The surface that the binder covered on a Hyphomicrobiales pimeloyl-ACP methyl ester carboxylesterase ran from the enzyme's N-terminal loop and neighbouring strands, past a glycine-rich loop, to an alanine-rich helix.

Target: MTQDESDLPGPIDFTVPTADGATLQAFAEGQGRVLLLVSGLGGTAAFWTSISATLARSFRVIRFDQRGIAASTRGKAACSIDELARDCLALLDQAGVERAMVLGHSTGGCIAQALARQAPERIDGLILSGGWLKPSRYMAGYFGARRAILESNPEAYAASSVLCAYPPAWIEANWHVFEAALAAAPATAQAQAAMRERIDALLSFDGSAEAAALAMPILVLGARDDMVVPAFLQEELAAALPGCSKTMLDTGGHLFPVSRPDAFTATVADWIGRLG

Starting minibinder: DSPFDPDSPLSKLFRKAFKRLAKRYLGDDFDLDLDDPDFNPFDPDSPGFREFYRAYQFFYSNLPDLGLDEDDPEDRAFREYLEYYQAALEFQF

Predicted structure:
Amino acid sequence: MTQDESDLPGPIDFTVPTADGATLQAFAEGQGRVLLLVSGLGGTAAFWTSISATLARSFRVIRFDQRGIAASTRGKAACSIDELARDCLALLDQAGVERAMVLGHSTGGCIAQALARQAPERIDGLILSGGWLKPSRYMAGYFGARRAILESNPEAYAASSVLCAYPPAWIEANWHVFEAALAAAPATAQAQAAMRERIDALLSFDGSAEAAALAMPILVLGARDDMVVPAFLQEELAAALPGCSKTMLDTGGHLFPVSRPDAFTATVADWIGRLG
Amino acid sequence: DSPFDPDSPLSKLFRKAFKRLAKRYLGDDFDLDLDDPDFNPFDPDSPGFREFYRAYQFFYSNLPDLGLDEDDPEDRAFREYLEYYQAALEFQF
């Protein structure tokens, strides 16, 4: 019986228990081919909120808060890219998803690569957004400096990070993003511990031995002005992935999914559509 | 000076609008006390965080369709606060 209910759609939320006792908060919207979105260092499902409805017009979009982040609990597993990839597999199982397209941004790209190695039969294709292949001195220097000030000056940690994550003219025009980052600086011991272990995990990722064996379709997607994961590292990743597609936007910075949402969603949907 | 200071005019107007819109869209039995002094929208252990976070996901995803009136100070504050909150959550430290 139809009733006078709100007709506004919203993401359907669900939880994912992990073997080590974490509970992950996940969100789904749309129908059709499953597109799993895996965010980076910050680990939030909210990273995707501004673009998930657009993608949900064509896909069943699933996103989640990574362990120990936002509404998800931490559990007892060590924080490693491999364990974060097992969380993605647990999510697919809980959602009844046999096969998915997986899009990982930044550290999420490392997680996506590890997932595809662990369970290639579950993966229809990969989109590696703002991603990299293996440890580098640039990344060690950048995240090492950030790790060093995290406890002593979390506001400086947040300020320096956001100024590097976006094109300078874009931040100037969108100053509320800078203000929001400062207000949310990781000031608690719990937040700082989460950031430390996740930085350690991303710095240890090395997918170079397994890259050539990834057989599914892959898109390497990024922005040429990325100061966090410079374009030469994304080129190195593409070179290690035989037959991959590559799309590099002229601008957008590291967080181009946020600064260039229309270009991001169009690129993703067009590429997946060409796969058939 | 923080958009999330609970004593700021933005936060006060936001809480009024949130109460009205939550009743309308989430139902009369939605129970969240944003006036709890221990509530912190960035602390998962604070009281009311989970309820707020789920409500935020619904509201932000539907923001263009909520019928917000740009001339209403409460409706403007609702949009502005959620835009700040979304921006904070989108940032990947």
């Amino acid at each position: 019986m139809t009733q006078d209910e709100s007709d506004l759609p919203g993401p359907i939320d669900f939880t994912v228990p992990t073997a080590d006792g974490a509970t992950l908060q996940a969100f789904a919207e749309g129908q059709g081919r499953v597109l799993l979105l895996v965010s980076g260092l910050g680990g939030t499902a909210a990273f995707w909120t501004s673009i998930s409805a657009t993608l949900a017009r064509s896909f069943r979009v699933i996103r989640f808060d990574q362990r120990g982040i936002a509404a998800s609990t931490r559990g007892k597993a060590a924080c490693s890219i491999d364990e974060l990839a097992r969380d993605c597999l647990a999510l697919l199982d809980q959602a009844g998803v046999e096969r998915a397209m997986v899009l990982g941004h930044s550290t999420g790209g490392c997680i996506a690569q590890a997932l595809a190695r662990q369970a290639p039969e579950r993966i229809d294709g990969l989109i590696l957004s703002g991603g990299w292949l293996k440890p580098s001195r640039y990344m060690a220097g950048y995240f090492g400096a950030r790790r060093a000030i995290l406890e002593s000056n979390p506001e400086a940690y947040a300020a320096s990070s956001v100024l590097c994550a976006y094109p300078p003219a874009w931040i100037e025009a969108n100053w509320h993003v800078f203000e929001a980052a400062l207000a949310a600086a990781p000031a608690t011991a719990q937040a700082q511990a989460a950031m430390r272990e996740r930085i350690d995990a991303l710095l240890s990722f090395d997918g170079s031995a397994e890259a050539a064996a990834l057989a599914m379709p892959i898109l390497v997607l990024g922005a040429r002005d990325d100061m966090v994961v410079p374009a030469f590292l994304q080129e190195e990743l593409a070179a290690a992935l035989p037959g991959c597609s590559k799309t590099m936007l002229d601008t957008g910075g590291h967080l181009f999914p946020v600064s260039r949402p229309d270009a991001f969603t169009a690129t993703v949907a067009d590429w997946i559509g060409r796969l058939g | 000076d923080s958009p999330f200071d609970p004593d700021s005019p933005l936060s006060k107007l936001f809480r009024k609008a949130f109460k009205r819109l939550a009743k309308r869209y989430l139902g009369d039995d939605f129970d969240l006390d944003l006036d709890d002094p221990d509530f912190n929208p960035f602390d998962p252990d604070s009281p009311g965080f989970r309820e707020f976070y789920r409500a935020y996901q619904f509201f932000y995803s539907n923001l263009p369709d909520l019928g917000l009136d740009e001339d209403d100070p409460e409706d403007r504050a609702f949009r502005e606060y959620l835009e700040y909150y979304q921006a904070a959550l989108e940032f990947q430290f």

The binder's second helix lay against target L8, D13, F27 and A70, its third helix met A46 and V177, and its tail, residues 91 to 93, reached G40 and R146. All structures and outcomes here were computed, and none was tested experimentally.

Taken together, Y56K and Q86L were predicted to disfavor binding strongly. On the third helix, leucine still touched target T49 but could not replace glutamine's hydrogen bond to the A46 backbone, and binder L89 lost its bond to target T44. Those losses probably mattered, though the lysine may have contributed.

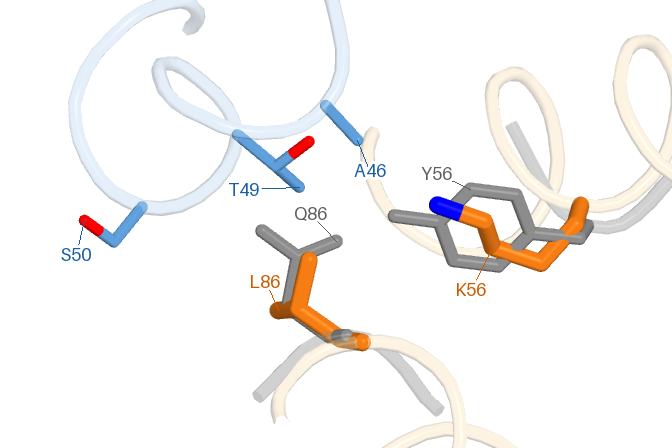
Q86L and Y56K beside target A46, T49 and S50, with old side chains gray, new ones orange and target residues blue. Dashes in these pictures mark polar contacts in a single prediction; the text goes by what most predictions agree on, which may be fewer bonds.

Carrying S2D and E74A, the binder was expected to bind like the starting sequence, which remained the working design. Binder S2 had only grazed target A183, and neither replacement made a lasting contact.

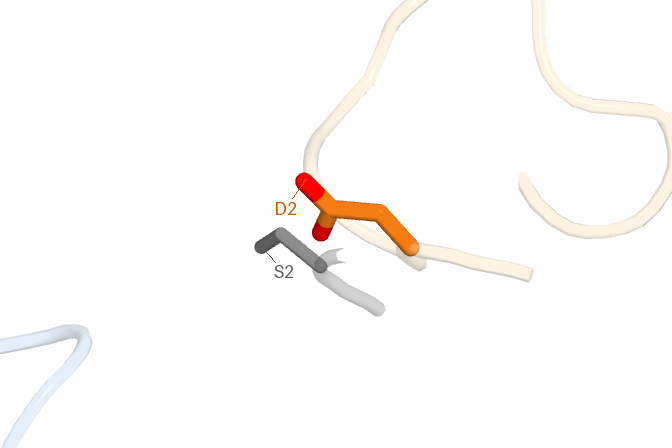
S2D, with the old binder laid onto the new pose and no target residue near enough to draw.

It seemed that R50E, Y56L and Q57W left predicted affinity much lower. The tryptophan spread from target F27 onto A45, A46 and R63, but the binder shifted, losing hydrogen bonds to target A71, A46, T44 and R146. Added bulk on the second helix may have unseated it.

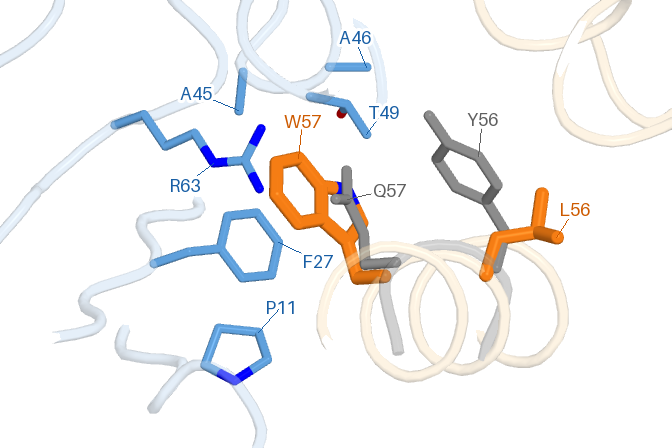
Q57W and Y56L near target F27, A45, A46 and R63.

As a group, P44V, N62Q and E90W appeared to disfavor modelled binding. Each kept its partners, with the tryptophan resting on target F47 and V258. Beyond the loss of binder L89's backbone bond to target T44, the contacts explained little.

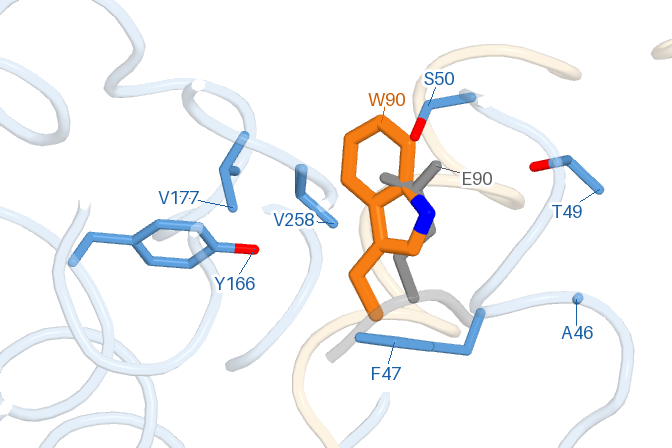
E90W among target A46, F47, Y166 and V258.

With Y53F and F58L, the binder was predicted to bind worse than the working design. Without its hydroxyl, residue 53 lost the hydrogen bond to target D65 and kept only its packing on A70, suggesting that the bond had positioned the ring. The smaller residue 58 scarcely reached target L8.

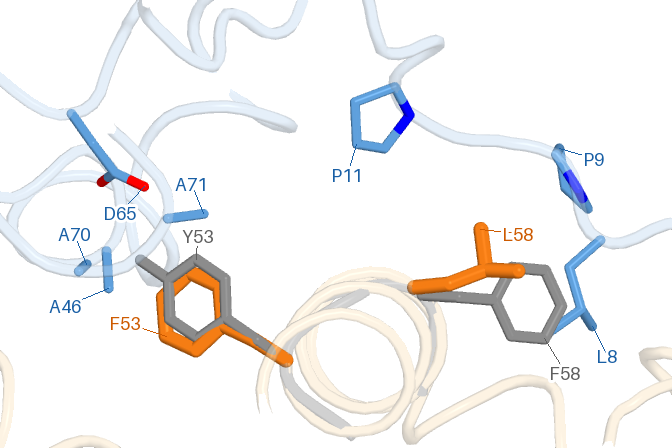
Y53F and F58L with target L8, D65, A70 and A71.

F58M and F91W seemed to leave computed affinity where it was. Methionine still covered target L8, while the tail's tryptophan traded target S161 and V162 for Y157 and P186, apparently an even exchange. Neither mutation was kept.

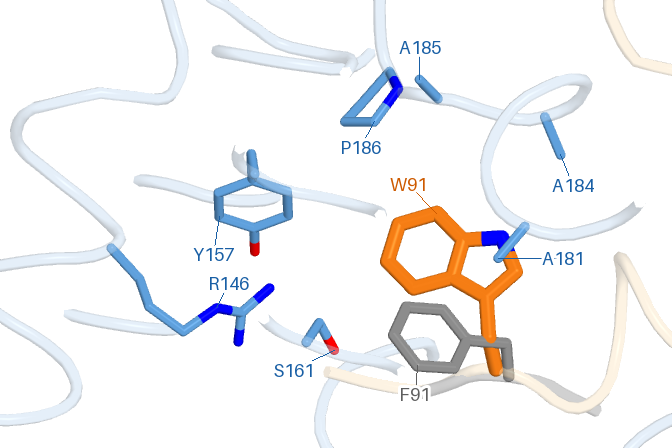
F91W near target Y157, S161, A181 and P186.

In combination, R50A, Y53R and R54G weighed heavily against predicted binding. The new arginine paired with target D65, but the second helix gave up its tyrosine packing, its hydrogen bond to target A71 and its salt bridge to D13. The new ion pair was presumably poor compensation.

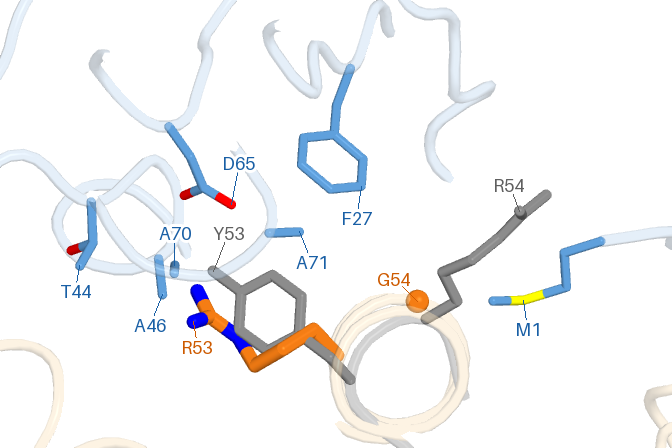
Y53R and R54G with target M1, F27, D65 and A70.

Bearing F49T, Y56R and D65L, the binder was expected to bind far worse. Its new loop leucine settled on target L8 and P9, but the short threonine left A70 and A71, and binder Y53 and Y84 lost their hydrogen bonds. Packing at the edge apparently could not offset this.

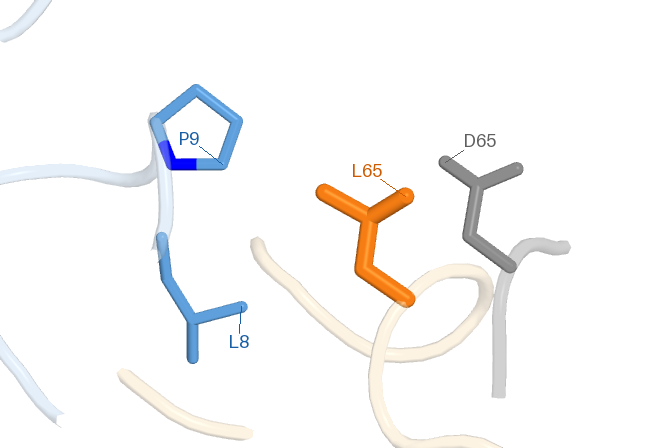
Binder mutation D65L beside target L8 and P9.

The step combining F58D and F93H left predicted affinity about unchanged and was not retained. Aspartate still touched target L8, as binder F59 and L66 now did, perhaps covering for the missing ring. The terminal histidine added hydrogen bonds to target Y157 and S161, while binder F42 left target A184.

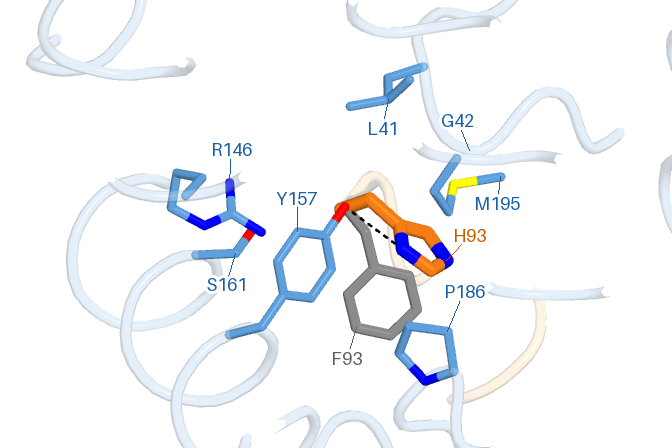
F93H among target L41, R146, Y157 and S161.

Together, F4Y, L66F and Q86H were computed to disfavor binding. Residue 4 stayed on target A183 and residue 66 gained packing on L8. However, histidine at 86, like leucine earlier, lost the bond to the target's A46 backbone, hinting that glutamine's flexible amide suited this site.

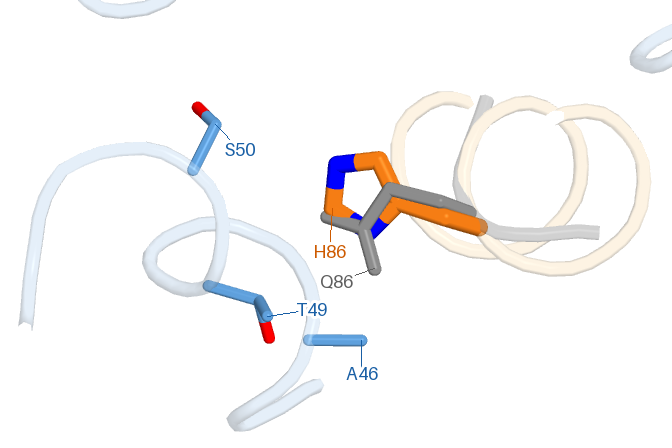
Q86H beside target A46, T49 and S50.

Carrying F4L, R54D and F93H, the binder bound worse in the prediction. Histidine made much the same contacts as before, so the other mutations were likelier causes. Aspartate faced target D13 with a like charge where a salt bridge had been, and leucine only brushed target A183.

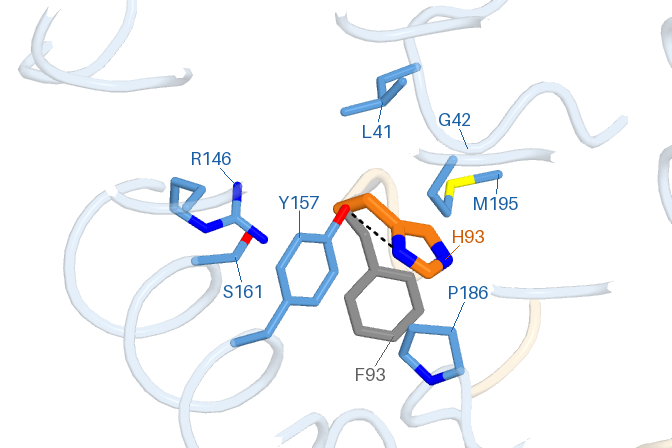
F93H with target G42, R146, Y157 and M195.

It appeared that F49L, E83D and F93L lowered modelled affinity. Leucine at 49 hardly reached target A70, again suggesting a need for a ring there. The terminal leucine abandoned target R146 and Y157 for G40 and F47, and residue 83 stayed off the interface.

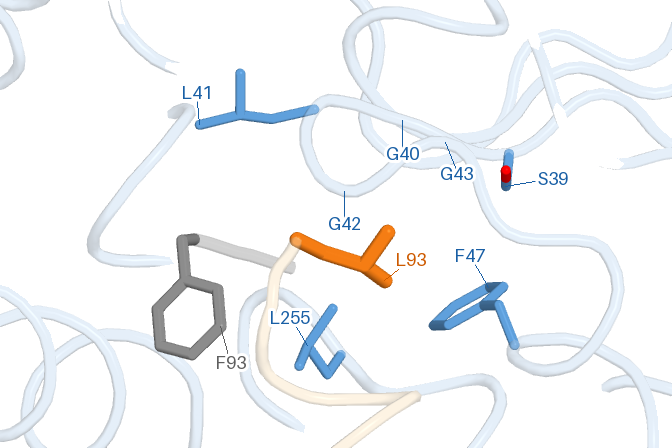
F93L near target G40, G42 and F47.

Taken as a set, F42D, S61D and A87L sharply disfavored predicted binding. Residue 42 lost its nonpolar contact with target A184, and residue 61 remained peripheral. Leucine at 87 met target A180 instead of V177, and binder Y84 came away from target H176 and E179, possibly because the larger side chain crowded the facing helices.

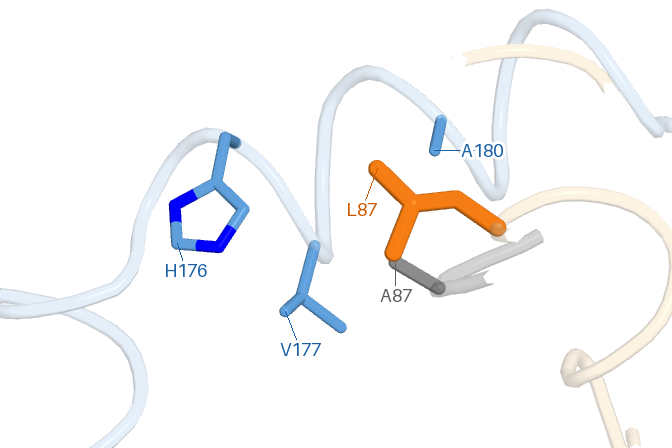
A87L beside target H176, V177 and A180.

With R54F, D65E and F93L, the binder was expected to bind like the working design, which stayed unchanged. Phenylalanine exchanged the salt bridge to target D13 for packing on Q25 and F27, suggesting that position 54 could do without a charge. The glutamate touched target L8, and the terminal leucine this time kept its backbone bond to target R146.

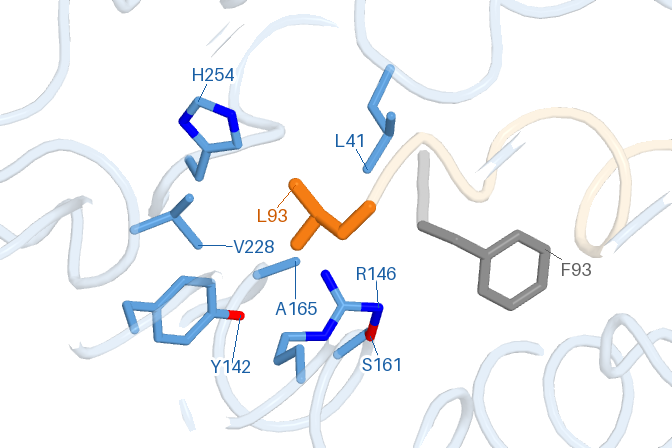
F93L among target R146, S161, V228 and H254.

It seemed that F49Y, Q92D and F93N left predicted affinity higher, and all three entered the working design. Tyrosine preserved the ring against target A70 and A71, while the last two residues roughly swapped sites. Aspartate formed a salt bridge with target R146 and hydrogen bonds with Y157, S161 and the G42 backbone, and asparagine bonded to the backbone of target G40 and G43. Matching a carboxylate to arginine and an amide to exposed backbone plausibly helped, although no mutation was tested alone.

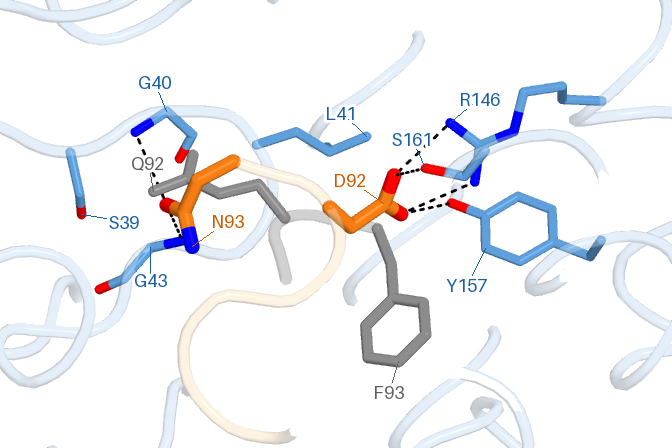
F93N and Q92D with target G40, G43, R146 and Y157, the old binder laid onto the new pose.

Added to that design, L66Y, E90W and N93L strongly disfavored computed binding. Leucine found nonpolar partners, including target F143 and V228, but lacked the amide that had bonded to G40 and G43. Tyrosine made no lasting contact. Tryptophan touched more of the target while binder Y84 and A88 lost contacts with target E179 and A180, so its bulk may have disturbed the third helix.

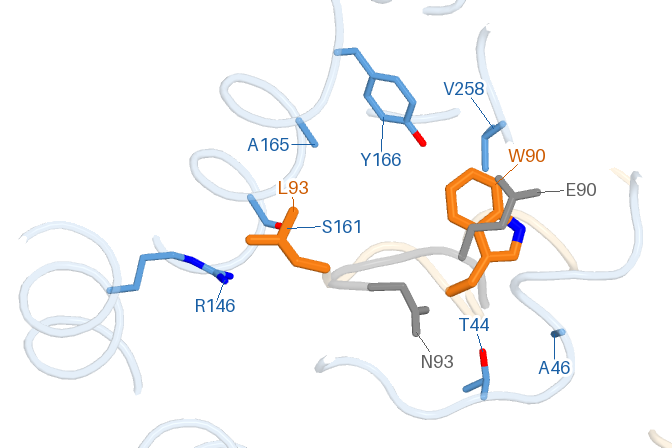
N93L and E90W with target A46, A165, Y166 and V258.

Carrying R54I and E90T, the binder was predicted to bind better than the working design, and both were kept. Isoleucine lay against target D13 and F27, while binder R50 took over the salt bridge to D13. Threonine stayed on target F47 without placing a charge by that ring. Either change could have supplied the gain.

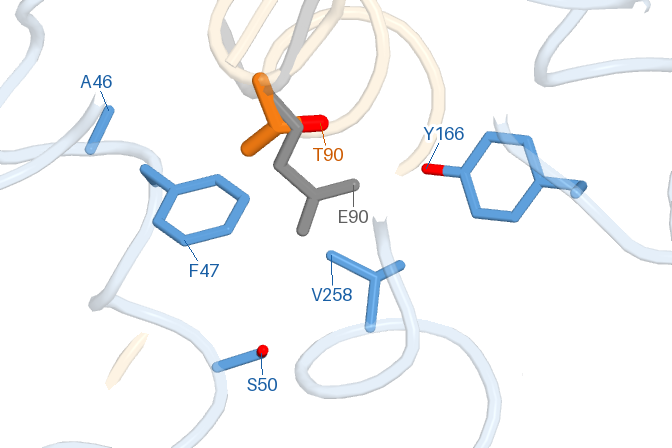
E90T near target A46, F47 and V258.

The best design therefore carried F49Y, R54I, E90T, Q92D and F93N. It had a confidently modelled interface and was predicted to bind far better than the start.

Final sequence: DSPFDPDSPLSKLFRKAFKRLAKRYLGDDFDLDLDDPDFNPFDPDSPGYREFYIAYQFFYSNLPDLGLDEDDPEDRAFREYLEYYQAALTFDN

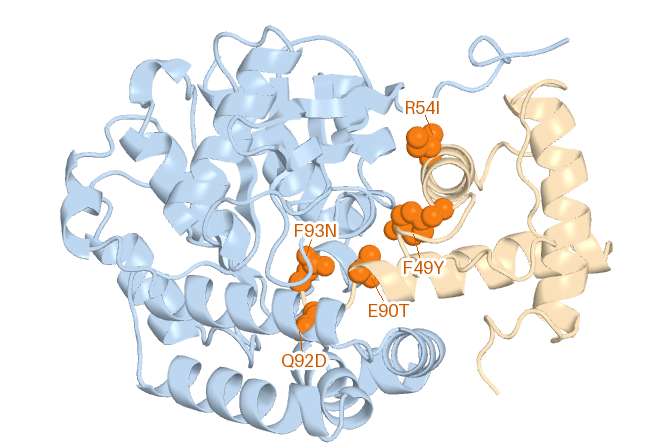
The final complex, with the target pale blue, the binder pale orange and side chains that differ from the start as orange spheres.

On the binder's second helix, the predictions favored an aromatic ring at 49 against target A70 and A71, tyrosine at 53 bonded to target D65, and a nonpolar residue at 54 with arginine at 50 to meet target D13. On the third helix they favored Y84 and Q86 for hydrogen bonding, with compact side chains at 87 and 90. In the tail they favored an aromatic at 91, aspartate at 92 for target R146, and asparagine at 93 for the glycine-rich loop. Although the mutations always came in groups, the predictions argued against an acid at 54, bulk at 57, 87 or 90, and extra packing gained at the expense of established hydrogen bonds.